# Designing an antibody against leucyl/phenylalanyl-tRNA--protein transferase

A glutamate with aromatic neighbours marks this site on the leucyl/phenylalanyl-tRNA--protein transferase of Deinococcus radiodurans, and the starting antibody Fv meets it with an arginine. All structures and binding changes here are computed predictions, not laboratory observations.

Target: MLAHMPAARTFLQHPDPLTREIAEGYAGGSFLMDNGDGLRWYGVPGRALVPLTEDAGLHVARRMRRELKHFRPSVDLAFDEVIAGCRGHLPGSPERDGEWISDELVEIYQHLHTTGLAHSFEVWQGDELAGGVLGLALGGAFIAESKFHRLTNGSKAALIHLAEHLDRQGFALLDAQIQNPHLATLGVYEVTDKEYRRLLRRALALDVEL

Starting design: VH: QVQLQESGPGLVKPSQTLSLTCSFSGFSLSTEGVGVGWIRQPSGKGLEWLAYIYWDDDKSYNPSLKSRLTISKDTSKNQVSLKITSVTAADTAVYFCARDLYYDFRGWYEFDYWGQGTLVTVSS VL: DIQMTQSTSSLSASVGDRVTITCRASQGISNYLSWYQQKPGKAVKLLIYKASTLQSGVPSRFSGSGSGTDYTLTISSLQQEDFATYFCQQYYNYPWTFGQGTKLEIK

Predicted structure:
Amino acid sequence: MLAHMPAARTFLQHPDPLTREIAEGYAGGSFLMDNGDGLRWYGVPGRALVPLTEDAGLHVARRMRRELKHFRPSVDLAFDEVIAGCRGHLPGSPERDGEWISDELVEIYQHLHTTGLAHSFEVWQGDELAGGVLGLALGGAFIAESKFHRLTNGSKAALIHLAEHLDRQGFALLDAQIQNPHLATLGVYEVTDKEYRRLLRRALALDVEL
Amino acid sequence: QVQLQESGPGLVKPSQTLSLTCSFSGFSLSTEGVGVGWIRQPSGKGLEWLAYIYWDDDKSYNPSLKSRLTISKDTSKNQVSLKITSVTAADTAVYFCARDLYYDFRGWYEFDYWGQGTLVTVSS
Amino acid sequence: DIQMTQSTSSLSASVGDRVTITCRASQGISNYLSWYQQKPGKAVKLLIYKASTLQSGVPSRFSGSGSGTDYTLTISSLQQEDFATYFCQQYYNYPWTFGQGTKLEIK
Repeated sequence: MLAHMPAARTFLQHPDPLTREIAEGYAGGSFLMDNGDGLRWYGVPGRALVPLTEDAGLHVARRMRRELKHFRPSVDLAFDEVIAGCRGHLPGSPERDGEWISDELVEIYQHLHTTGLAHSFEVWQGDELAGGVLGLALGGAFIAESKFHRLTNGSKAALIHLAEHLDRQGFALLDAQIQNPHLATLGVYEVTDKEYRRLLRRALALDVEL
Repeated sequence: QVQLQESGPGLVKPSQTLSLTCSFSGFSLSTEGVGVGWIRQPSGKGLEWLAYIYWDDDKSYNPSLKSRLTISKDTSKNQVSLKITSVTAADTAVYFCARDLYYDFRGWYEFDYWGQGTLVTVSS
Repeated sequence: DIQMTQSTSSLSASVGDRVTITCRASQGISNYLSWYQQKPGKAVKLLIYKASTLQSGVPSRFSGSGSGTDYTLTISSLQQEDFATYFCQQYYNYPWTFGQGTKLEIK
């Protein structure tokens, strides 16, 4: 019996069948959504990756760098609130049309949190939850599933603080799945699906923790 | 109610700078995730996006036109402006502004509300 | 750049007809596709996003379908107010690009 295994293999061989199934899908380069047509696995020909540092290409304007100091990061302190925020169900969160996090997917994320695959990354101003990121940690890859803000710049601060935290922890990959014009202004770049799968395999071999 | 309205000069001479303004109501560019973009349509042709500006002053430009475009905002006036330098007859089009919402990695609208458009003619 | 092709530039139909408008992407876009309705002198209206999700306030006679490179807008029973030009747009990969449009005319 192995007392320790790399984090990715821990989930790929997890005794819980749901945790194994989800880990296998993400390790294969797919991701889950429910776009109103039931829960489905998706893939994209080009995958959006967030650079972990400014040297690697993450763009953090000087004004934003100063504002980051007002946001204190944490891990897994408010998992249920982060999910609710990502669904637009917290006071101060923007209303969300076209929500892809169904009730079924909430239950899946809650279950994956109990087995250690799903996590929340929070940013705070005082005692106020200002924003956060919901994601999966699989080896040295963090798959950022959703984000929200309650206070102005809360979700941008959460993403930047998350990238810096992942760098400190030795992660190799912060995956935002789908490119868009706003992510591009932050230095988010796209790789082909083939290159993504190559980078993912290398990240999955790392033995790091969030 | 979300509304956007374009205004422009109507007629511009070649080589001059075209200046456009989008005035909007029912939302604010100070709200995280909100952006306003410019799209144009030459007569009888398809739509071409030009530029976006977001609440945090981040900007994106169509690469084929980037050297000639400048987008800016005045959040207190609920306005977004676009300038196109060195215009030619190819810049004759109806110009639209539209709202873009990005609040999540996978949850956004591409242009959920548009203005009515303003015709700009570059006289030969 | 991802090219969006609407092979039919003009389509004639009568009130009550079922109408189908197609859009093809030059590569897979994983359902990141919107449909717009354009009428002269009026603001462009978003109908469908994510290939099949109906925008709030859009009548249920509109529907979207498709996957990969091939997408379809369907109007199940054409109404008088539906005579317009319809555009698809991909928002999968930068830069966002539009189809050239399909004009729906009264027969």

Numbering is sequential along each chain. Binder residues are marked VH or VL; unmarked residues are the target's.

## Round 1

Q: What do VH Y to Q at position 54 and D to S at 104 do to predicted affinity?

A: They lower it, so the starting design remains the current lead. VH Y54 rests against P181 and H182, while VH D104 pairs with R96 and hydrogen-bonds to W100, S146 and the K147 backbone. The mutant cannot be placed reliably, so lost packing and charge are only plausible causes.

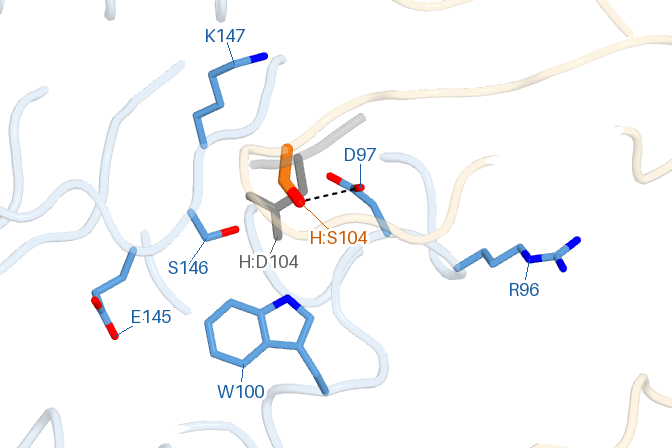
VH D to S at position 104, old side chain gray and new orange, with target R96, W100 and S146 in blue. In every panel, a dashed line is a polar contact in that particular model; the description keeps to bonds found in a majority of the models.

## Round 2

Q: If the binder carried VH R to N at position 106 and VL S to T at 30, would modelled binding strengthen?

A: No, it would weaken, and both are dropped. VH R106 lies against F31, M33 and W100 and forms a salt bridge with E145; VL S30 hydrogen-bonds to the G43 backbone. Asparagine lacks arginine's reach and charge, but no dependable structure confirms that explanation.

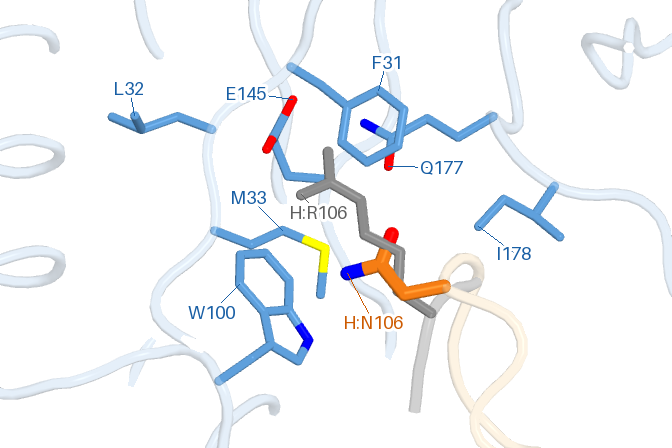
VH R to N at position 106, with target F31, M33, W100 and E145.

## Round 3

Q: Up, down, or flat: predicted binding after VH Y to E at position 102 and E to K at 110?

A: Sharply up, and both are kept. VH 102 trades packing against N180, H182 and L183 for a salt bridge with K147, while the previously unengaged VH 110 pairs with D97. Better charge matching probably helps, though neither mutation is tested alone.

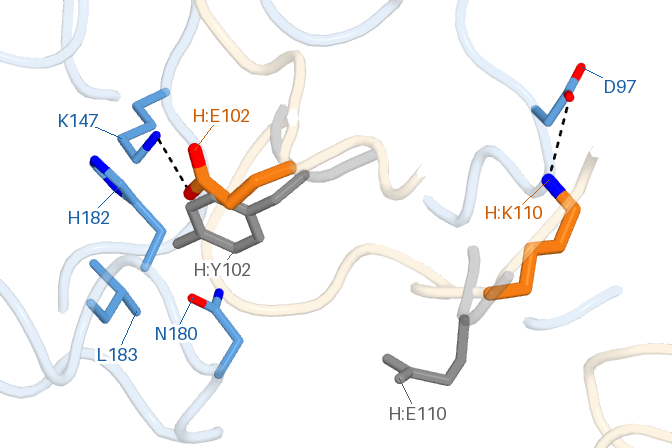
VH Y to E at position 102 and E to K at 110, with target D97, K147 and H182.

## Round 4

Q: What do VH T to K at position 31 and K to E at 110 do to computed affinity?

A: They probably lower it, so the current lead stays. VH 31, formerly out of contact, only grazes T152. VH 110 loses its bridge to D97, and VH W108 leaves N35 and G98, apparently a poor exchange.

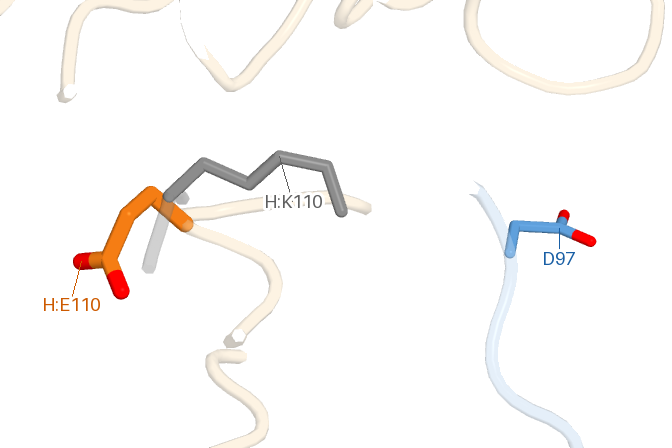
VH K to E at position 110, with target D97.

## Round 5

Q: With VL T to K at position 53 and Y to W at 94, would predicted binding get stronger?

A: Yes, much stronger, and both carry forward. VL 53 makes no lasting contact either way, and VL W94 covers Q179 and P181 as tyrosine did. Elsewhere, VH E102 gains a hydrogen bond to N180 as VH Y109 loses one. A broader ring may suit the proline, but the contacts do not clearly explain the gain.

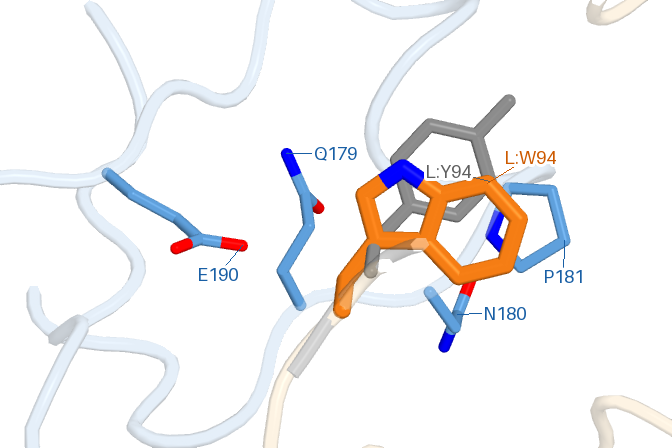
VL Y to W at position 94, with target Q179 and P181.

## Round 6

Q: Up, down, or flat: modelled binding after VL N to K at position 93 and W to Y at 94?

A: Far down; neither is kept. VL N93 touches P45 and hydrogen-bonds to the G46 backbone, whereas lysine merely brushes E190. VL Y94 still meets Q179 and P181, with a smaller ring. Either change could contribute.

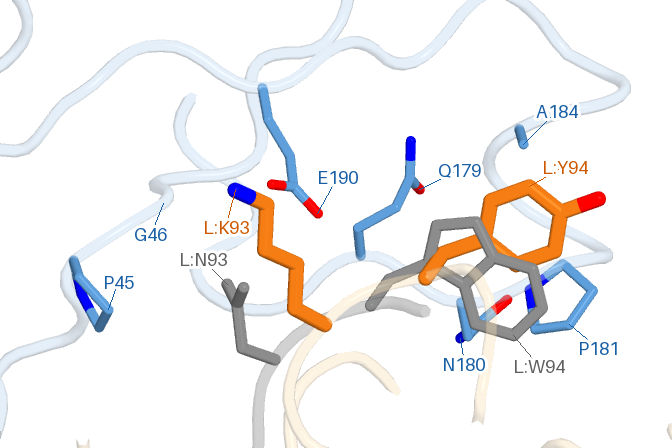
VL N to K at position 93 and W to Y at 94, with target P45, P181 and E190.

## Round 7

Q: What happens to predicted affinity with VH E to N at position 32, W to T at 55 and D to H at 104, plus VL Y to T at 92?

A: It falls steeply, and all are discarded. In the current lead, VH E32 hydrogen-bonds to the backbone from N153 to K156, VH W55 leans on K156 and H182, VH D104 pairs with R96, and VL Y92 covers V44 and P45. The mutant's placement is too uncertain to show which losses matter.

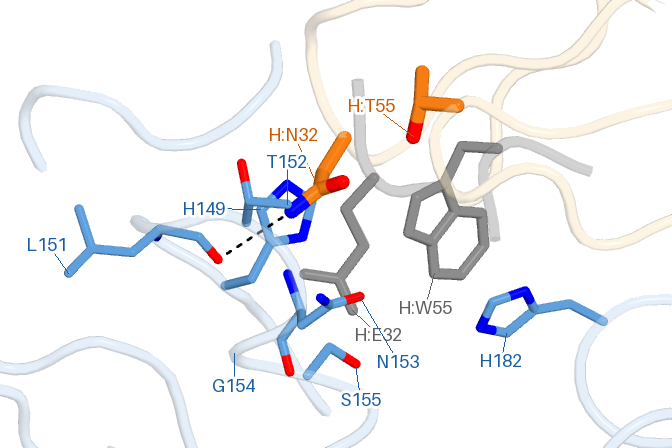
VH E to N at position 32 and W to T at 55, with target H149, N153, S155 and H182.

## Round 8

Q: Would VH G to Y at position 35, with VL K to T at 53 and W to Y at 94, strengthen computed binding?

A: No, it would weaken greatly, so the current lead holds. Neither VH 35 nor VL 53 steadily touches the target before or after. VL Y94 keeps P181 but loses Q179. This reversion again accompanies a large drop, suggesting, without proving, a preference for tryptophan.

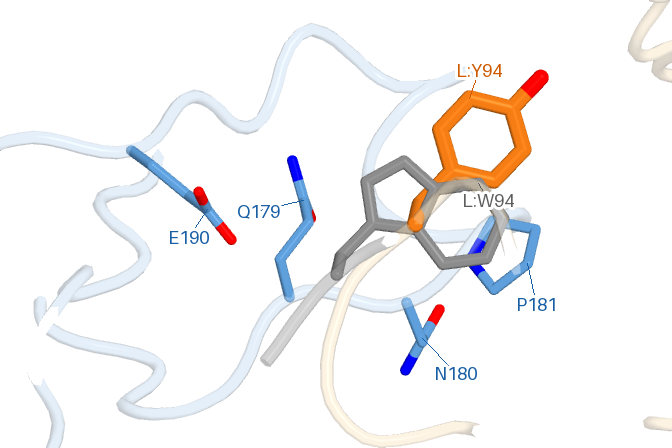
VL W to Y at position 94, with target Q179 and P181.

## Round 9

Q: Up, down, or flat: expected binding after VH E to Q at position 32, D to S at 58 and F to W at 105, plus VL W to I at 96?

A: Far down; none survives. VH Q32 loses the backbone hydrogen bonds at the start of a helix, a place that generally favors negative charge. VH S58 gives up the K156 salt bridge, and VL I96 leaves N180 and P181. VH W105 stays in its pocket and adds V133, so its own effect is unclear.

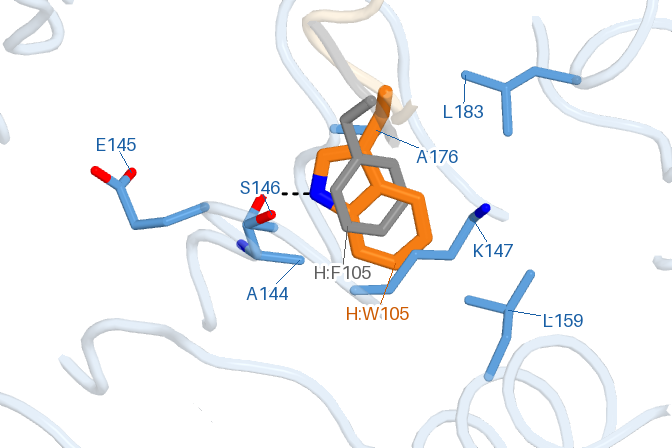
VH F to W at position 105, with target A144, L159, A176 and L183.

## Round 10

Q: What do VH Y to P at position 109 and K to E at 110, with VL N to K at 93 and W to R at 96, do to predicted affinity?

A: They raise it, and all join the current lead. VL K93 retains P45 and swaps the G46 hydrogen bond for an E190 salt bridge, absent in round 6. That may offset VH P109 leaving D97 and VL R96 only skimming N180 and P181. VH 110 is already out of contact, so it has no bridge to lose.

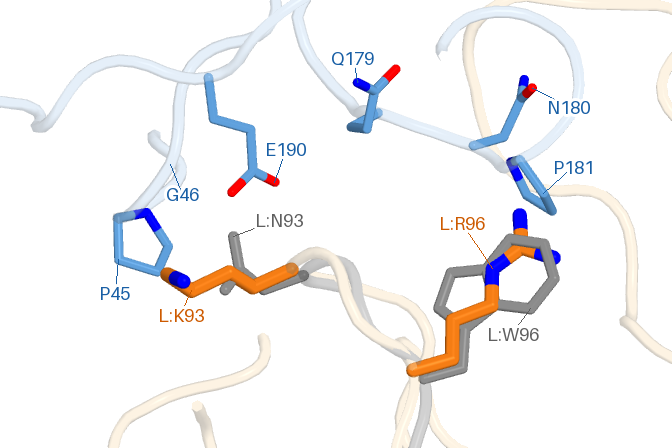
VL N to K at position 93 and W to R at 96, with target P45, P181 and E190.

## Round 11

Q: If VH carried D to E at position 58, D to Y at 100 and E to D at 110, would modelled binding strengthen?

A: No, it would stay about the same, so none is adopted. VH E58 exchanges the K156 salt bridge for a hydrogen bond to H59. VH Y100 engages N180 and P181, while VH D110 barely reaches P181. Gains and losses may cancel.

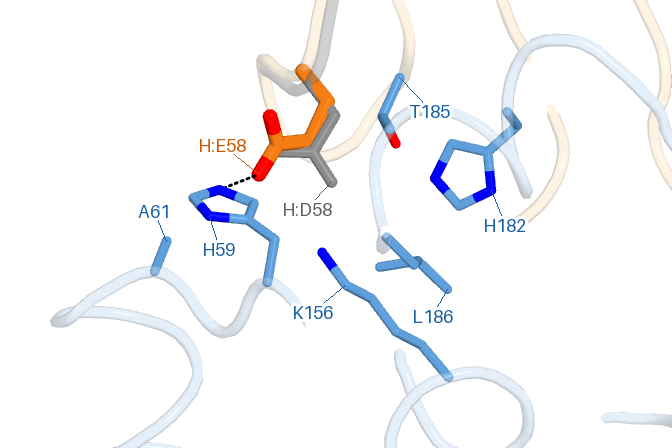
VH D to E at position 58, with target H59, K156 and T185.

## Round 12

Q: Up, down, or flat: predicted binding after VH E to Y at position 102 and D to S at 104, plus VL Y to R at 32?

A: Steeply down; the current lead stands. VH S104 loses aspartate's R96 bridge and hydrogen bonds, and VH Y102 touches N180 without bonding to it. VL R32 trades I178 packing for a hydrogen bond to N35. The lost aspartate network is a likely contributor, consistent with round 1.

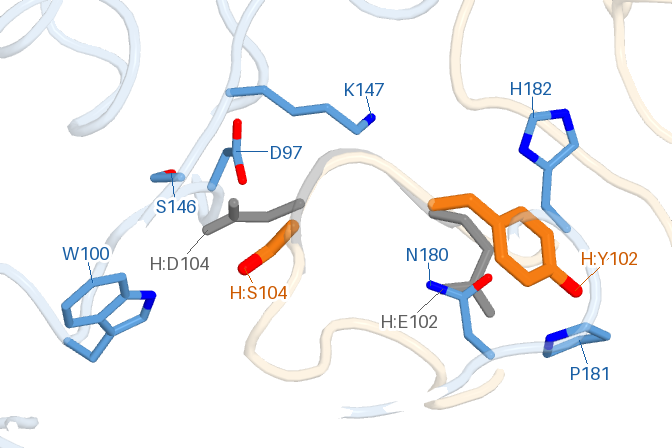
VH E to Y at position 102 and D to S at 104, with target W100, S146 and N180.

## Round 13

Q: What do VH D to E at position 58 and W to Y at 108 do to computed affinity?

A: They raise it, and both are kept. VH E58 reaches H59 and, unlike in round 11, preserves the K156 bridge. VH Y108 gives up tryptophan's packing against R96 and D97. The longer acid may help when it holds both partners, though either mutation could be responsible.

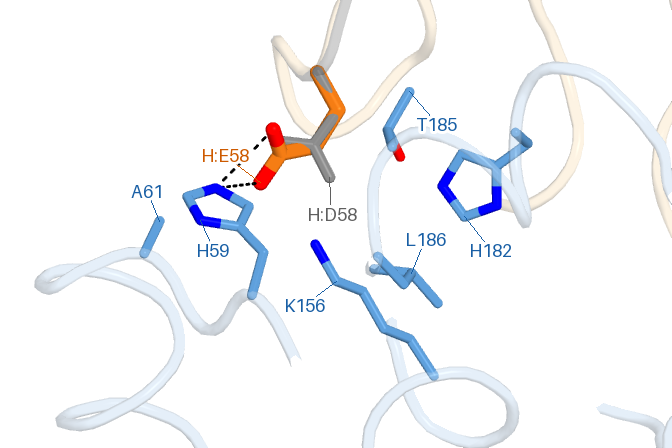
VH D to E at position 58, with target H59, K156 and T185.

## Round 14

Q: If the binder carried VH E to Q at position 102, would predicted binding get stronger?

A: No, it would weaken slightly, so glutamate stays. Both side chains hydrogen-bond to N180 and rest against H182. These contacts do not explain the difference, though attraction to nearby K147 might.

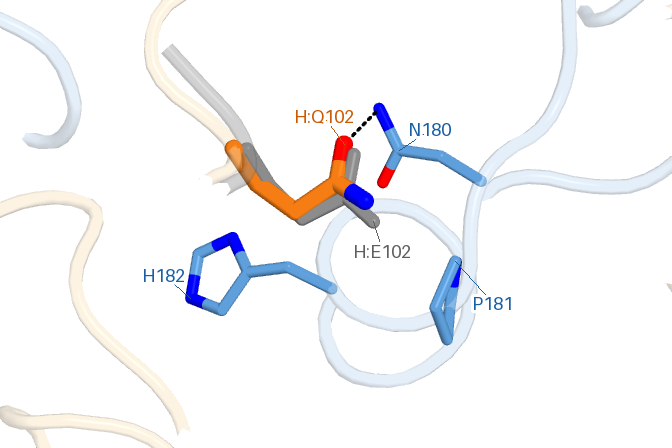
VH E to Q at position 102, with target N180, P181 and H182.

## What this target wants

The best design comes from round 13 and is predicted to bind far better than the start. It carries VH E58, E102, Y108 and P109, and VL K53, K93, W94 and R96.

Final design: VH: QVQLQESGPGLVKPSQTLSLTCSFSGFSLSTEGVGVGWIRQPSGKGLEWLAYIYWDDEKSYNPSLKSRLTISKDTSKNQVSLKITSVTAADTAVYFCARDLEYDFRGYPEFDYWGQGTLVTVSS VL: DIQMTQSTSSLSASVGDRVTITCRASQGISNYLSWYQQKPGKAVKLLIYKASKLQSGVPSRFSGSGSGTDYTLTISSLQQEDFATYFCQQYYKWPRTFGQGTKLEIK

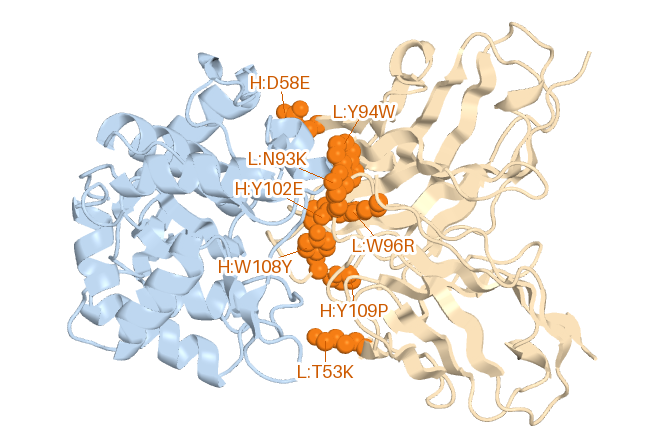
The final complex, target pale blue and binder pale orange, with side chains that differ from the start as orange spheres.

The predictions favor a CDR-H3 core with aspartate at VH 104 facing R96, phenylalanine at VH 105 among A144, L159, A176 and L183, and arginine at VH 106 reaching E145.

Around it, they favor acids at VH 32 for the helix backbone, VH 56 and 58 for K156, and VH 102 beside N180. Lysines at VL 53 and 93 pair with E99 and E190 in the final model. Aromatic rings cover the prolines: VH Y54 and VL W94 on P181, and VL Y92 on P45.

Because most mutations come in groups, these preferences are largely inferred. The predictions argue against neutralizing the interface acids, shortening VH R106, or shrinking the rings that cover the prolines.